# Antibody Fv replacements against a Flavobacteriales DUF1569 protein

The starting design was an antibody Fv set against a mostly helical patch of a DUF1569 domain-containing protein from a Flavobacteriales bacterium. Every structure and change in binding described here came from computation, with nothing measured.

Target: MRTLLQPSDYEYVLTRLNALKGSQTRLWGTMTVGQMLQHCRRQVEMALGEIPTKPMFPRPIQWLSKITFGYYIPWSKNLVTAPEMVAKDDVAFDAEHEQLISIISKFMESDEFHPHPIFGHLTKEDWGLIIYKHLDHHLRQFGT

Starting Fv: VH: DVQLQESGPSLVKPSQTLSLTCSVTGDSIKSKSFSWIRKFPGNRLEYMGYVDKGESTVYNPSLKSRISITRDTSKNQYYLDLNSVTTEDTATYYCANRKLSYWGQGTLVTVSA VL: DIVLTQSPATLSVTPGNSVSLSCRASQSVGILVHWYQQKSHESPRLLIKYNKDLVSGIPSRFSGSGSGTDFTLSINSVETEDFGMYFCQQGLKLLKTFGGGTKLEIK

Backbone model:
Amino acid sequence: MRTLLQPSDYEYVLTRLNALKGSQTRLWGTMTVGQMLQHCRRQVEMALGEIPTKPMFPRPIQWLSKITFGYYIPWSKNLVTAPEMVAKDDVAFDAEHEQLISIISKFMESDEFHPHPIFGHLTKEDWGLIIYKHLDHHLRQFGT
Amino acid sequence: DVQLQESGPSLVKPSQTLSLTCSVTGDSIKSKSFSWIRKFPGNRLEYMGYVDKGESTVYNPSLKSRISITRDTSKNQYYLDLNSVTTEDTATYYCANRKLSYWGQGTLVTVSA
Amino acid sequence: DIVLTQSPATLSVTPGNSVSLSCRASQSVGILVHWYQQKSHESPRLLIKYNKDLVSGIPSRFSGSGSGTDFTLSINSVETEDFGMYFCQQGLKLLKTFGGGTKLEIK
Repeated sequence: MRTLLQPSDYEYVLTRLNALKGSQTRLWGTMTVGQMLQHCRRQVEMALGEIPTKPMFPRPIQWLSKITFGYYIPWSKNLVTAPEMVAKDDVAFDAEHEQLISIISKFMESDEFHPHPIFGHLTKEDWGLIIYKHLDHHLRQFGT
Repeated sequence: DVQLQESGPSLVKPSQTLSLTCSVTGDSIKSKSFSWIRKFPGNRLEYMGYVDKGESTVYNPSLKSRISITRDTSKNQYYLDLNSVTTEDTATYYCANRKLSYWGQGTLVTVSA
Repeated sequence: DIVLTQSPATLSVTPGNSVSLSCRASQSVGILVHWYQQKSHESPRLLIKYNKDLVSGIPSRFSGSGSGTDFTLSINSVETEDFGMYFCQQGLKLLKTFGGGTKLEIK
């Protein structure tokens, strides 16, 4: 299972992010590439506690969601996202690209994390898996 | 407060292995990554590498198979081994956390016949 | 890999004057530049993280600016305790790299 905490997986994500262009078109969904980058950035900010979150589900459902959708079940192309992660603004590709790469680097060096709205309490190992899965999903959404 | 203290020999002969210890107090190394950095005469800094909690390492390619960074969480210590040293390995060696926000005092290691 | 070039190599300044120290990256690093001070016989001290985030306890006369490949550390009204070496460091790659340093000296 790939994780942001594995050096080769981290470098693979950076390579794919650096291949994106502002003109990149999506293979599914409704977001622009800039909105996708913002969406991914907000997830990492959520992990670091830089945006406020509320749990979407009771704790037993959070635990079950973590085991099933967080680790084992592949994400669907149109998976429902937490409201805090929805991209809502017009965005500049270059600014969001730079900010996403920067916040991923900050995540790699952090020791303190905040609960996920869907999955609840997560360790750094949990976040590493989930952030990788989220980035991989959206990078594939844009053909990288 | 977090404190880092380097220890080991101050003089090493060429072709030998340089072995240093970093002792960490005021924080646990169990869940964190720690680094070794050296400063050459002439004030050039070189990042040598780090070891993380999963024992995964990243090493400077210039040091390749000569370097090993390891840790012992029960002693709250991490270690640097640098094999086959030459006079060009003479430097002040520092340990630090991965963010490089906490540095040890440094230890000067001279490689001389 | 990512090379950081600092200029000038040495900067002489009279206390009270302001200075700017340059750091150029061989490829874009976004805002992932950190600045360190090292005085004689001391360990490096982190001054600024993520280009512009001043570390707690560092005087407000220090500031960082720039982005991408071109970064500047500014010191407004240099004080006598500010003399020493200054290094930039990139945090984009897992293997960190440092600039060659700028020596800030009196005169």

Antibody residues are marked HC (heavy chain) or LC (light chain) and numbered sequentially along each chain. Unmarked residues belong to the target.

The light chain lay along a target helix, with LC Ile31 against Ser102, LC Leu32 against Ser102 and Ser105, and LC Tyr50 against Lys106. CDR-L3 made backbone hydrogen bonds to Ser105 and Tyr10, while LC Leu94 covered Pro7 and Tyr10. LC Lys96 formed a salt bridge with Glu109. From the heavy chain, HC Val58 met Pro7, HC Lys99 rested on Glu109, and HC Lys53 paired with Glu125.

Each mutant was compared with the parent sequence, meaning the best design up to that point.

## CDR-L1 and the surface around Lys124

With LC G30Y in CDR-L1, predicted affinity rose. The glycine had only grazed Glu98, whereas the tyrosine lay across His97, Glu98 and Ile101 and hydrogen-bonded to Asn18. Giving this position a side chain probably put unused helix surface to work. HC Arg98 also came close to the similarly charged Lys124. This mutant became the parent sequence.

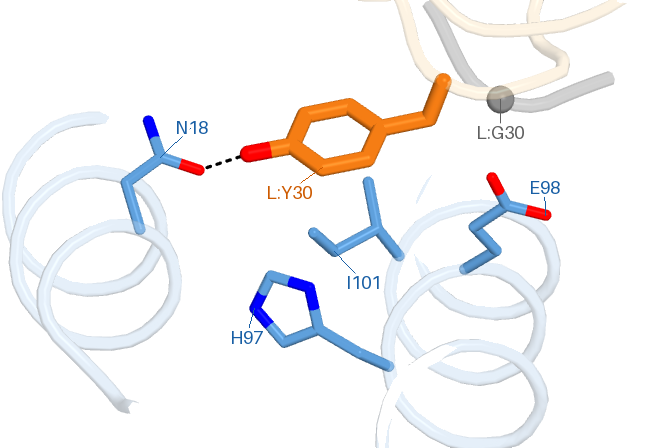
LC G30Y beside Asn18, His97, Glu98 and Ile101, with the old side chain in gray, the new one in orange and target residues in blue. Only one of the repeated predictions is pictured each time, with dashes for its possible hydrogen bonds; some don't hold up in repeat predictions, and the text doesn't count them.

HC K53T in CDR-H2 was expected to enhance affinity. The salt bridge to Glu125 became a hydrogen bond, and LC Tyr50 gained a hydrogen bond to Glu109. An exposed salt bridge often contributes little, and a short, neutral side chain may have been a better neighbor for the positive Lys124. The replacement was carried forward.

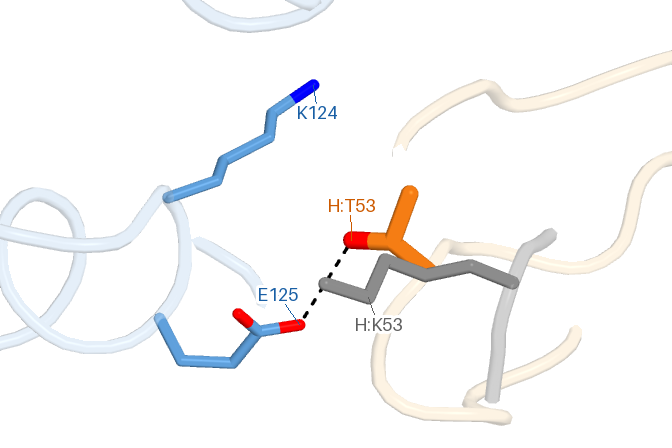
HC K53T with Lys124 and Glu125.

The double mutant HC S31R/R98Y, in CDR-H1 and CDR-H3, scored below the parent sequence. HC Ser31 had brushed Asp111, and the arginine made only glancing contact with Asp111 and Thr123. HC Tyr98 stayed against Glu109 and removed the like-charge pairing with Lys124. Losing a positive charge beside Glu109 may have outweighed that relief, but the effects of the two replacements could not be separated. Both were dropped.

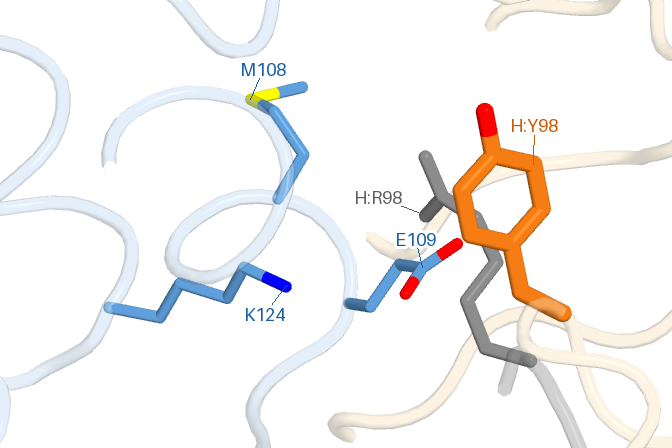
HC R98Y with Met108, Glu109 and Lys124.

LC I31L in CDR-L1 left predicted affinity about the same. Isoleucine had packed against Glu98 and Ser102, and leucine kept only Glu98. The Ser102 contact from this position seemed dispensable, and the parent sequence stood.

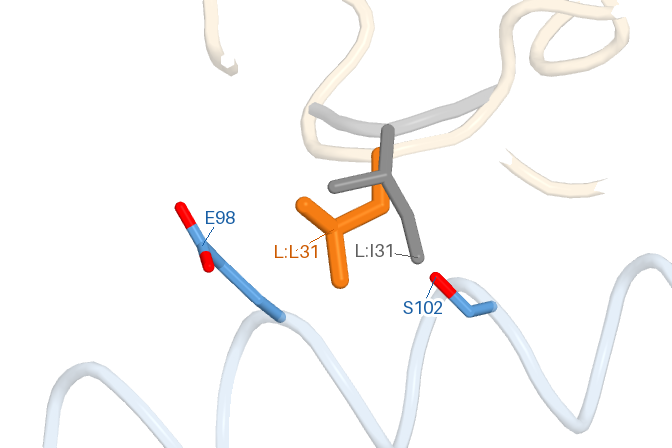
LC I31L with Glu98 and Ser102.

## CDR-H2 and CDR-L3

Predicted affinity rose for HC S56I/LC G91S. In CDR-H2, the serine had hardly reached Leu5 and Pro7, while isoleucine packed against both, a natural match for these nonpolar residues. In CDR-L3, LC Ser91 kept the glycine's backbone hydrogen bond to Ser105.

Elsewhere, HC Ser33 gained a backbone hydrogen bond to Asp111, HC Asp52 formed a salt bridge with Lys124, and HC Thr53 went from hydrogen bonding with Glu125 to packing against it. The added nonpolar contact was a plausible contributor, but neither replacement was tested alone. Both entered the parent sequence.

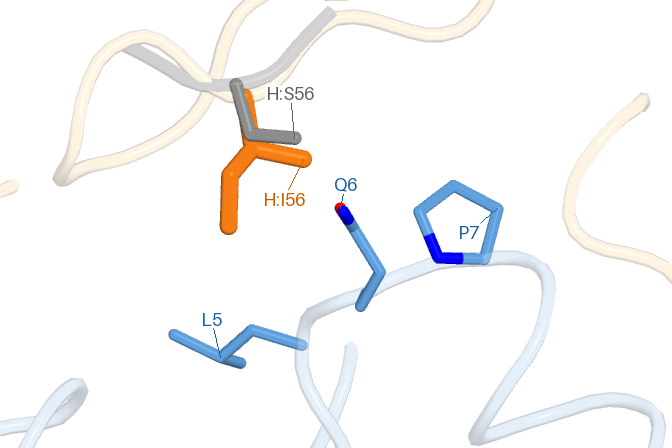
HC S56I with Leu5, Gln6 and Pro7.

HC G54P in CDR-H2 scored level with the parent sequence. The glycine's backbone hydrogen bond to Glu125 gave way to packing by proline, which has no amide hydrogen to donate. HC Thr53 also lost its packing there. Glu125 appeared to accept several kinds of contact, and the glycine was retained.

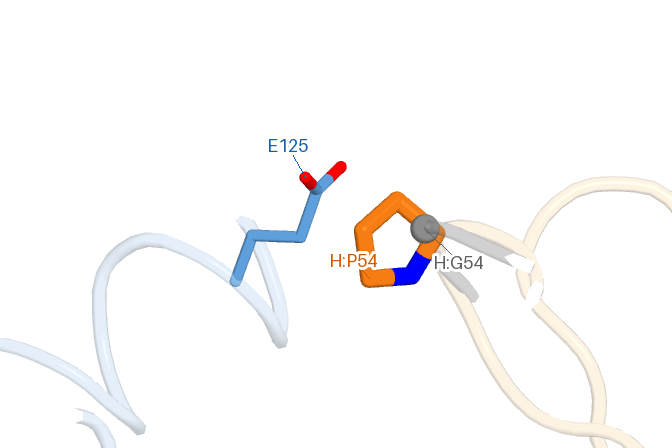
HC G54P with Glu125.

## CDR-L1 and CDR-H1

LC Y30N was expected neither to help nor to hurt. Asparagine gave up the tyrosine's contacts with Asn18 and His97, but still packed against Glu98 and Ile101 and hydrogen-bonded to the Glu98 backbone. The earlier gain over glycine therefore probably needed no aromatic ring, only a side chain able to reach the helix and offer a polar group. Tyrosine stayed in the parent sequence.

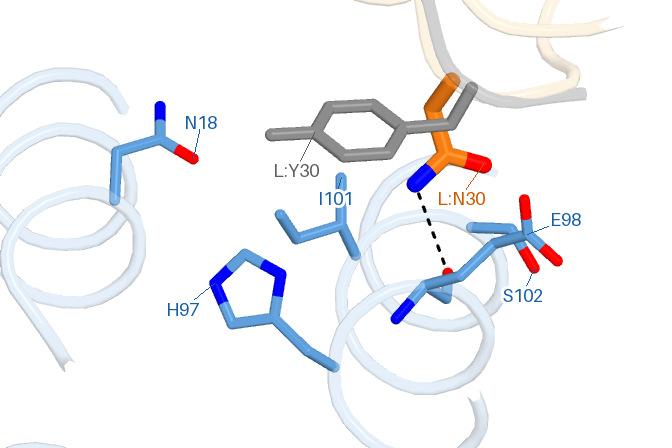
LC Y30N with Asn18, His97, Glu98, Ile101 and Ser102.

For HC K32R in CDR-H1, predicted affinity held steady. Both side chains packed against Asp111, and arginine added salt bridges to Asp111 and Glu112. Those charge pairs may only have repaid the cost of displacing water and ordering a long side chain. The replacement was not kept.

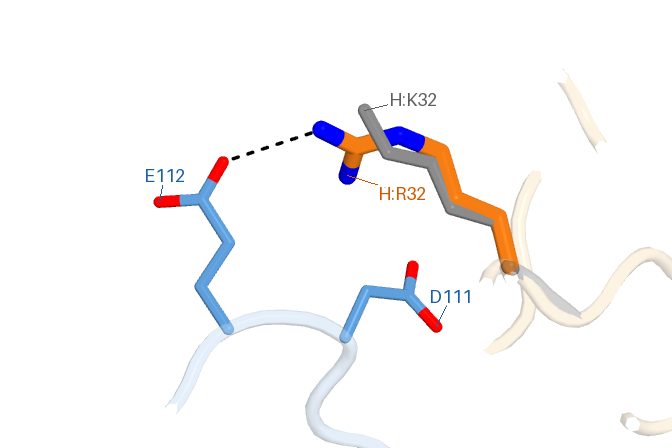
HC K32R with Asp111 and Glu112.

LC I31L, now made on the updated parent sequence, again scored about even. Here isoleucine rested on Ser102, and leucine rested on Glu98 instead. Either contact apparently served, so isoleucine remained.

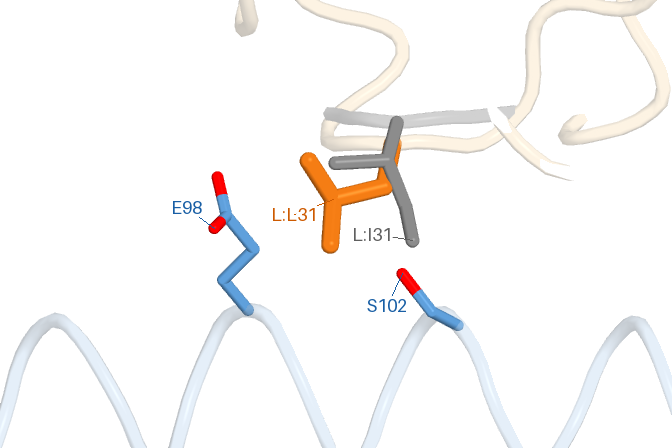
LC I31L on the updated parent sequence, with Glu98 and Ser102.

Next door, LC L32I was expected to leave affinity essentially unchanged. Isoleucine preserved the leucine's packing on Ser102 and Ser105 and added Ile101. LC Tyr50 exchanged its hydrogen bond to Glu109 for bonds to Ser105 and the Lys106 backbone, while LC Ser91 lost its bond to Ser105. An aliphatic residue of the same size seemed to fit, with the surrounding polar changes roughly cancelling. Leucine was retained.

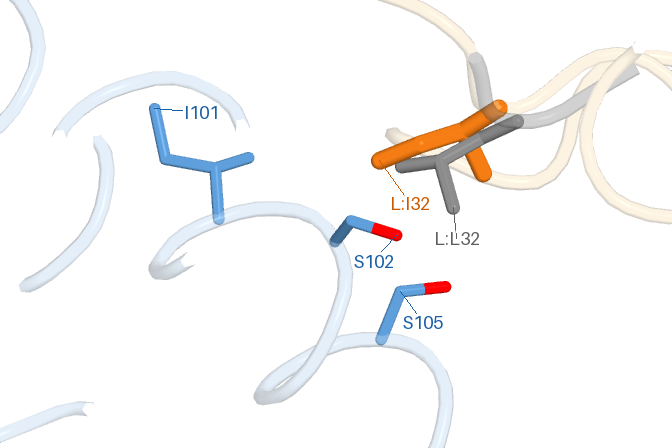
LC L32I with Ile101, Ser102 and Ser105.

## The loops facing Pro7, Ser102 and Asp111

HC D52G in CDR-H2 made no clear difference to predicted affinity. The salt bridge to Lys124 disappeared, glycine made no lasting contact, and HC Ser33 lost its backbone hydrogen bond to Asp111. Neither interaction looked essential. The parent sequence kept its aspartate.

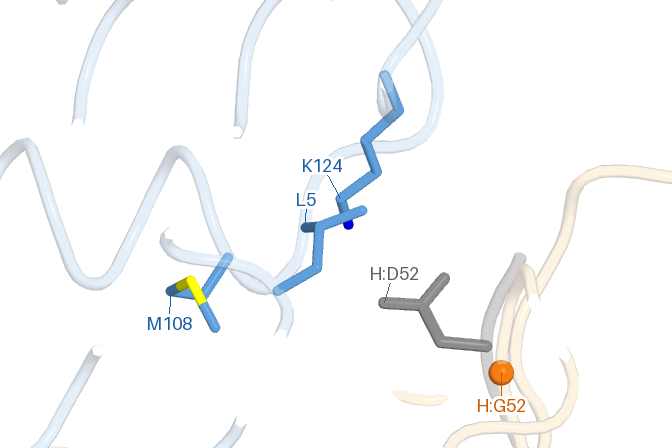
HC D52G with Leu5, Met108 and Lys124.

With LC L32Y, predicted affinity fell sharply. Like leucine, tyrosine packed on Ser102 and Ser105, and it added a hydrogen bond to the Ser102 backbone. However, LC Tyr30 lost His97, LC Ile31 lost Ser102, and HC Ser33 lost its bond to Asp111. Similar losses had been tolerated separately, so they explained little on their own. More likely, the ring was too bulky for this spot and disturbed how CDR-L1 sat on the helix. The mutant was discarded.

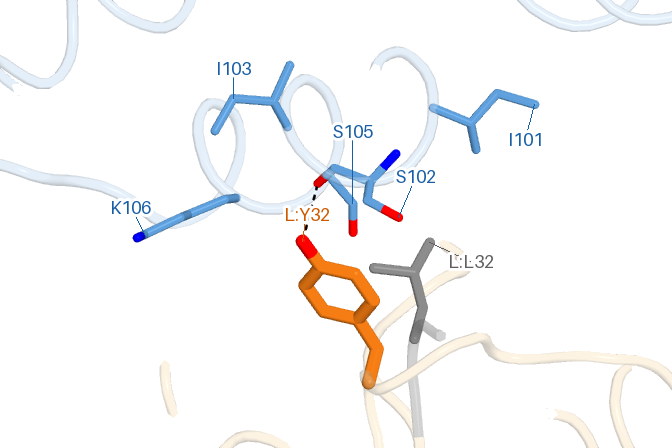
LC L32Y with Ile101, Ser102, Ile103, Ser105 and Lys106.

LC L94K in CDR-L3 was expected to reduce affinity greatly. Leucine had nestled against Pro7, Tyr10 and Met108, and lysine held on to Pro7 alone. HC Arg98 lost a hydrogen bond to the Met108 backbone. The HC Ser33 bond to Asp111 and the HC Asp52 bridge to Lys124 also went, although HC D52G had shed both without penalty. The likelier cause was putting a charge in place of a leucine that covered a hydrophobic patch. The parent sequence was left as it was.

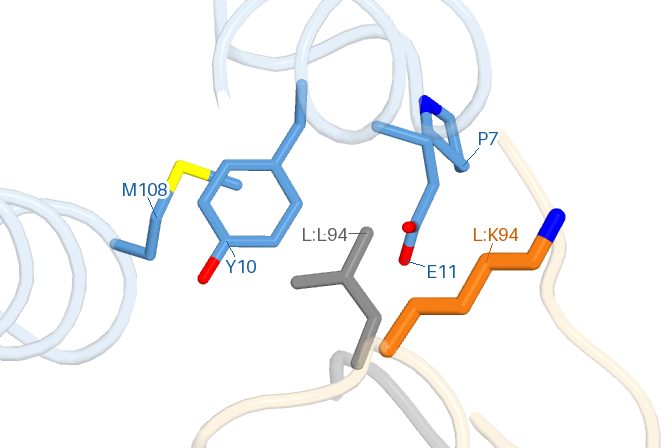
LC L94K with Pro7, Tyr10, Glu11 and Met108.

HC S31K in CDR-H1 scored on a par with the parent sequence and was not adopted. Lysine, like serine, only skimmed Asp111 and formed no salt bridge. Tolerance of a positive charge here cast suspicion on HC R98Y in the earlier double mutant, though both the residue and the parent sequence differed.

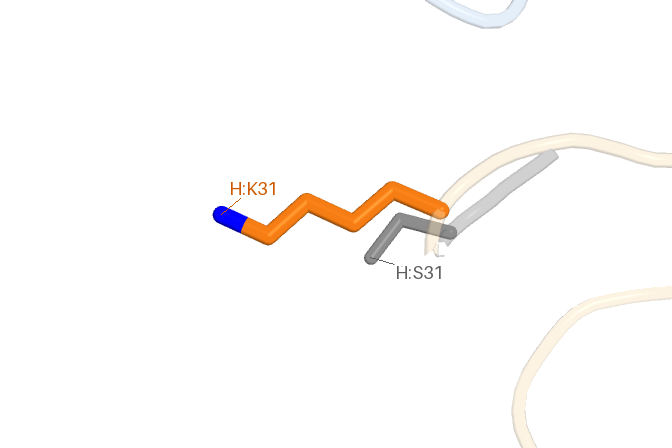
HC S31K, with no target residue near enough to be drawn.

Predicted affinity was much the same after HC T57W in CDR-H2. Threonine had made only marginal contact with Pro7, and the far larger tryptophan did no more. The side chain probably pointed away from the target, and threonine was kept.

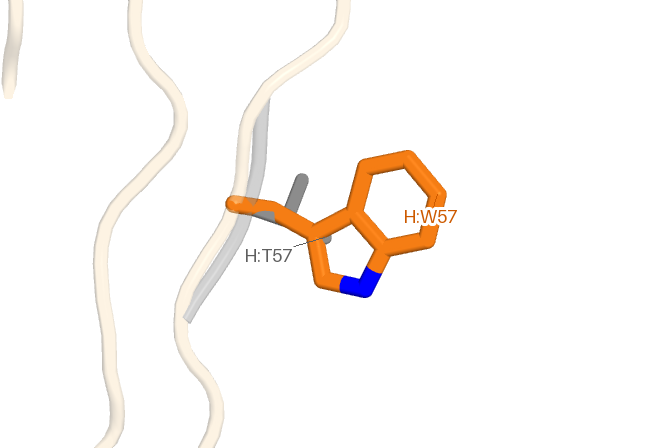
HC T57W, with no target residue within drawing range.

LC L32W was expected to hurt badly. Tryptophan kept the leucine's packing on Ser102 and Ser105, reached Lys106 and hydrogen-bonded to Ser102. HC Lys32 also gained a salt bridge to Asp111. Meanwhile, LC Tyr30 lost Asn18 and His97, and HC Ser33 lost its bond to Asp111. As with tyrosine, a large ring appeared to win local contacts at the expense of the loop's overall fit. The replacement was rejected.

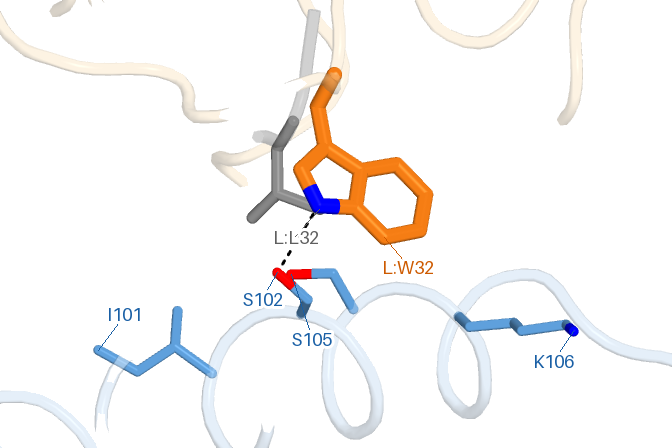
LC L32W with Ile101, Ser102, Ser105 and Lys106.

## The interface as a whole

The best design combined HC K53T/S56I with LC G30Y/G91S. It scored far above the starting design, and its interface was predicted with confidence.

Final Fv: VH: DVQLQESGPSLVKPSQTLSLTCSVTGDSIKSKSFSWIRKFPGNRLEYMGYVDTGEITVYNPSLKSRISITRDTSKNQYYLDLNSVTTEDTATYYCANRKLSYWGQGTLVTVSA VL: DIVLTQSPATLSVTPGNSVSLSCRASQSVYILVHWYQQKSHESPRLLIKYNKDLVSGIPSRFSGSGSGTDFTLSINSVETEDFGMYFCQQSLKLLKTFGGGTKLEIK

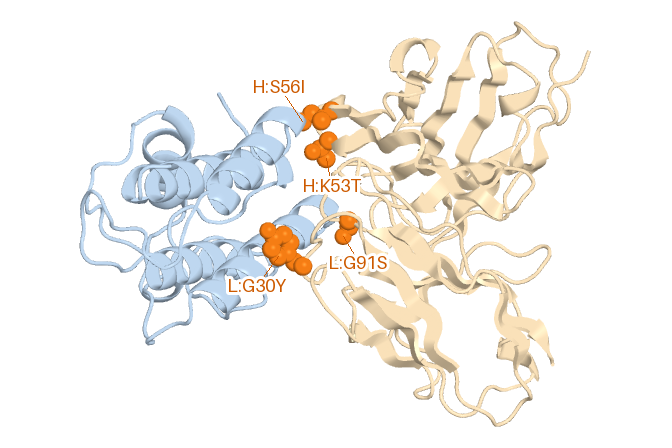
The final complex, with the target in pale blue, the Fv in pale orange and side chains that differ from the start as orange spheres.

The predictions favored aliphatic side chains at two sensitive positions: leucine at LC 94, covering Pro7, Tyr10 and Met108, and leucine or isoleucine at LC 32, against Ser102 and Ser105. They also favored a side chain that could pack and hydrogen-bond at LC 30, where tyrosine and asparagine both served, and threonine over lysine at HC 53. HC Ile56 on Leu5 and Pro7 was favored together with LC Ser91.

Glu109 was attended by LC Lys96, LC Tyr50, HC Arg98 and HC Lys99. None was replaced alone, so preserving them was the cautious reading. Adding salt bridges at Asp111 and Glu112, or bulk at HC 57, brought no predicted gain. The clearest things to avoid, by these predictions, were a large aromatic ring at LC 32 and a charged residue such as lysine at LC 94.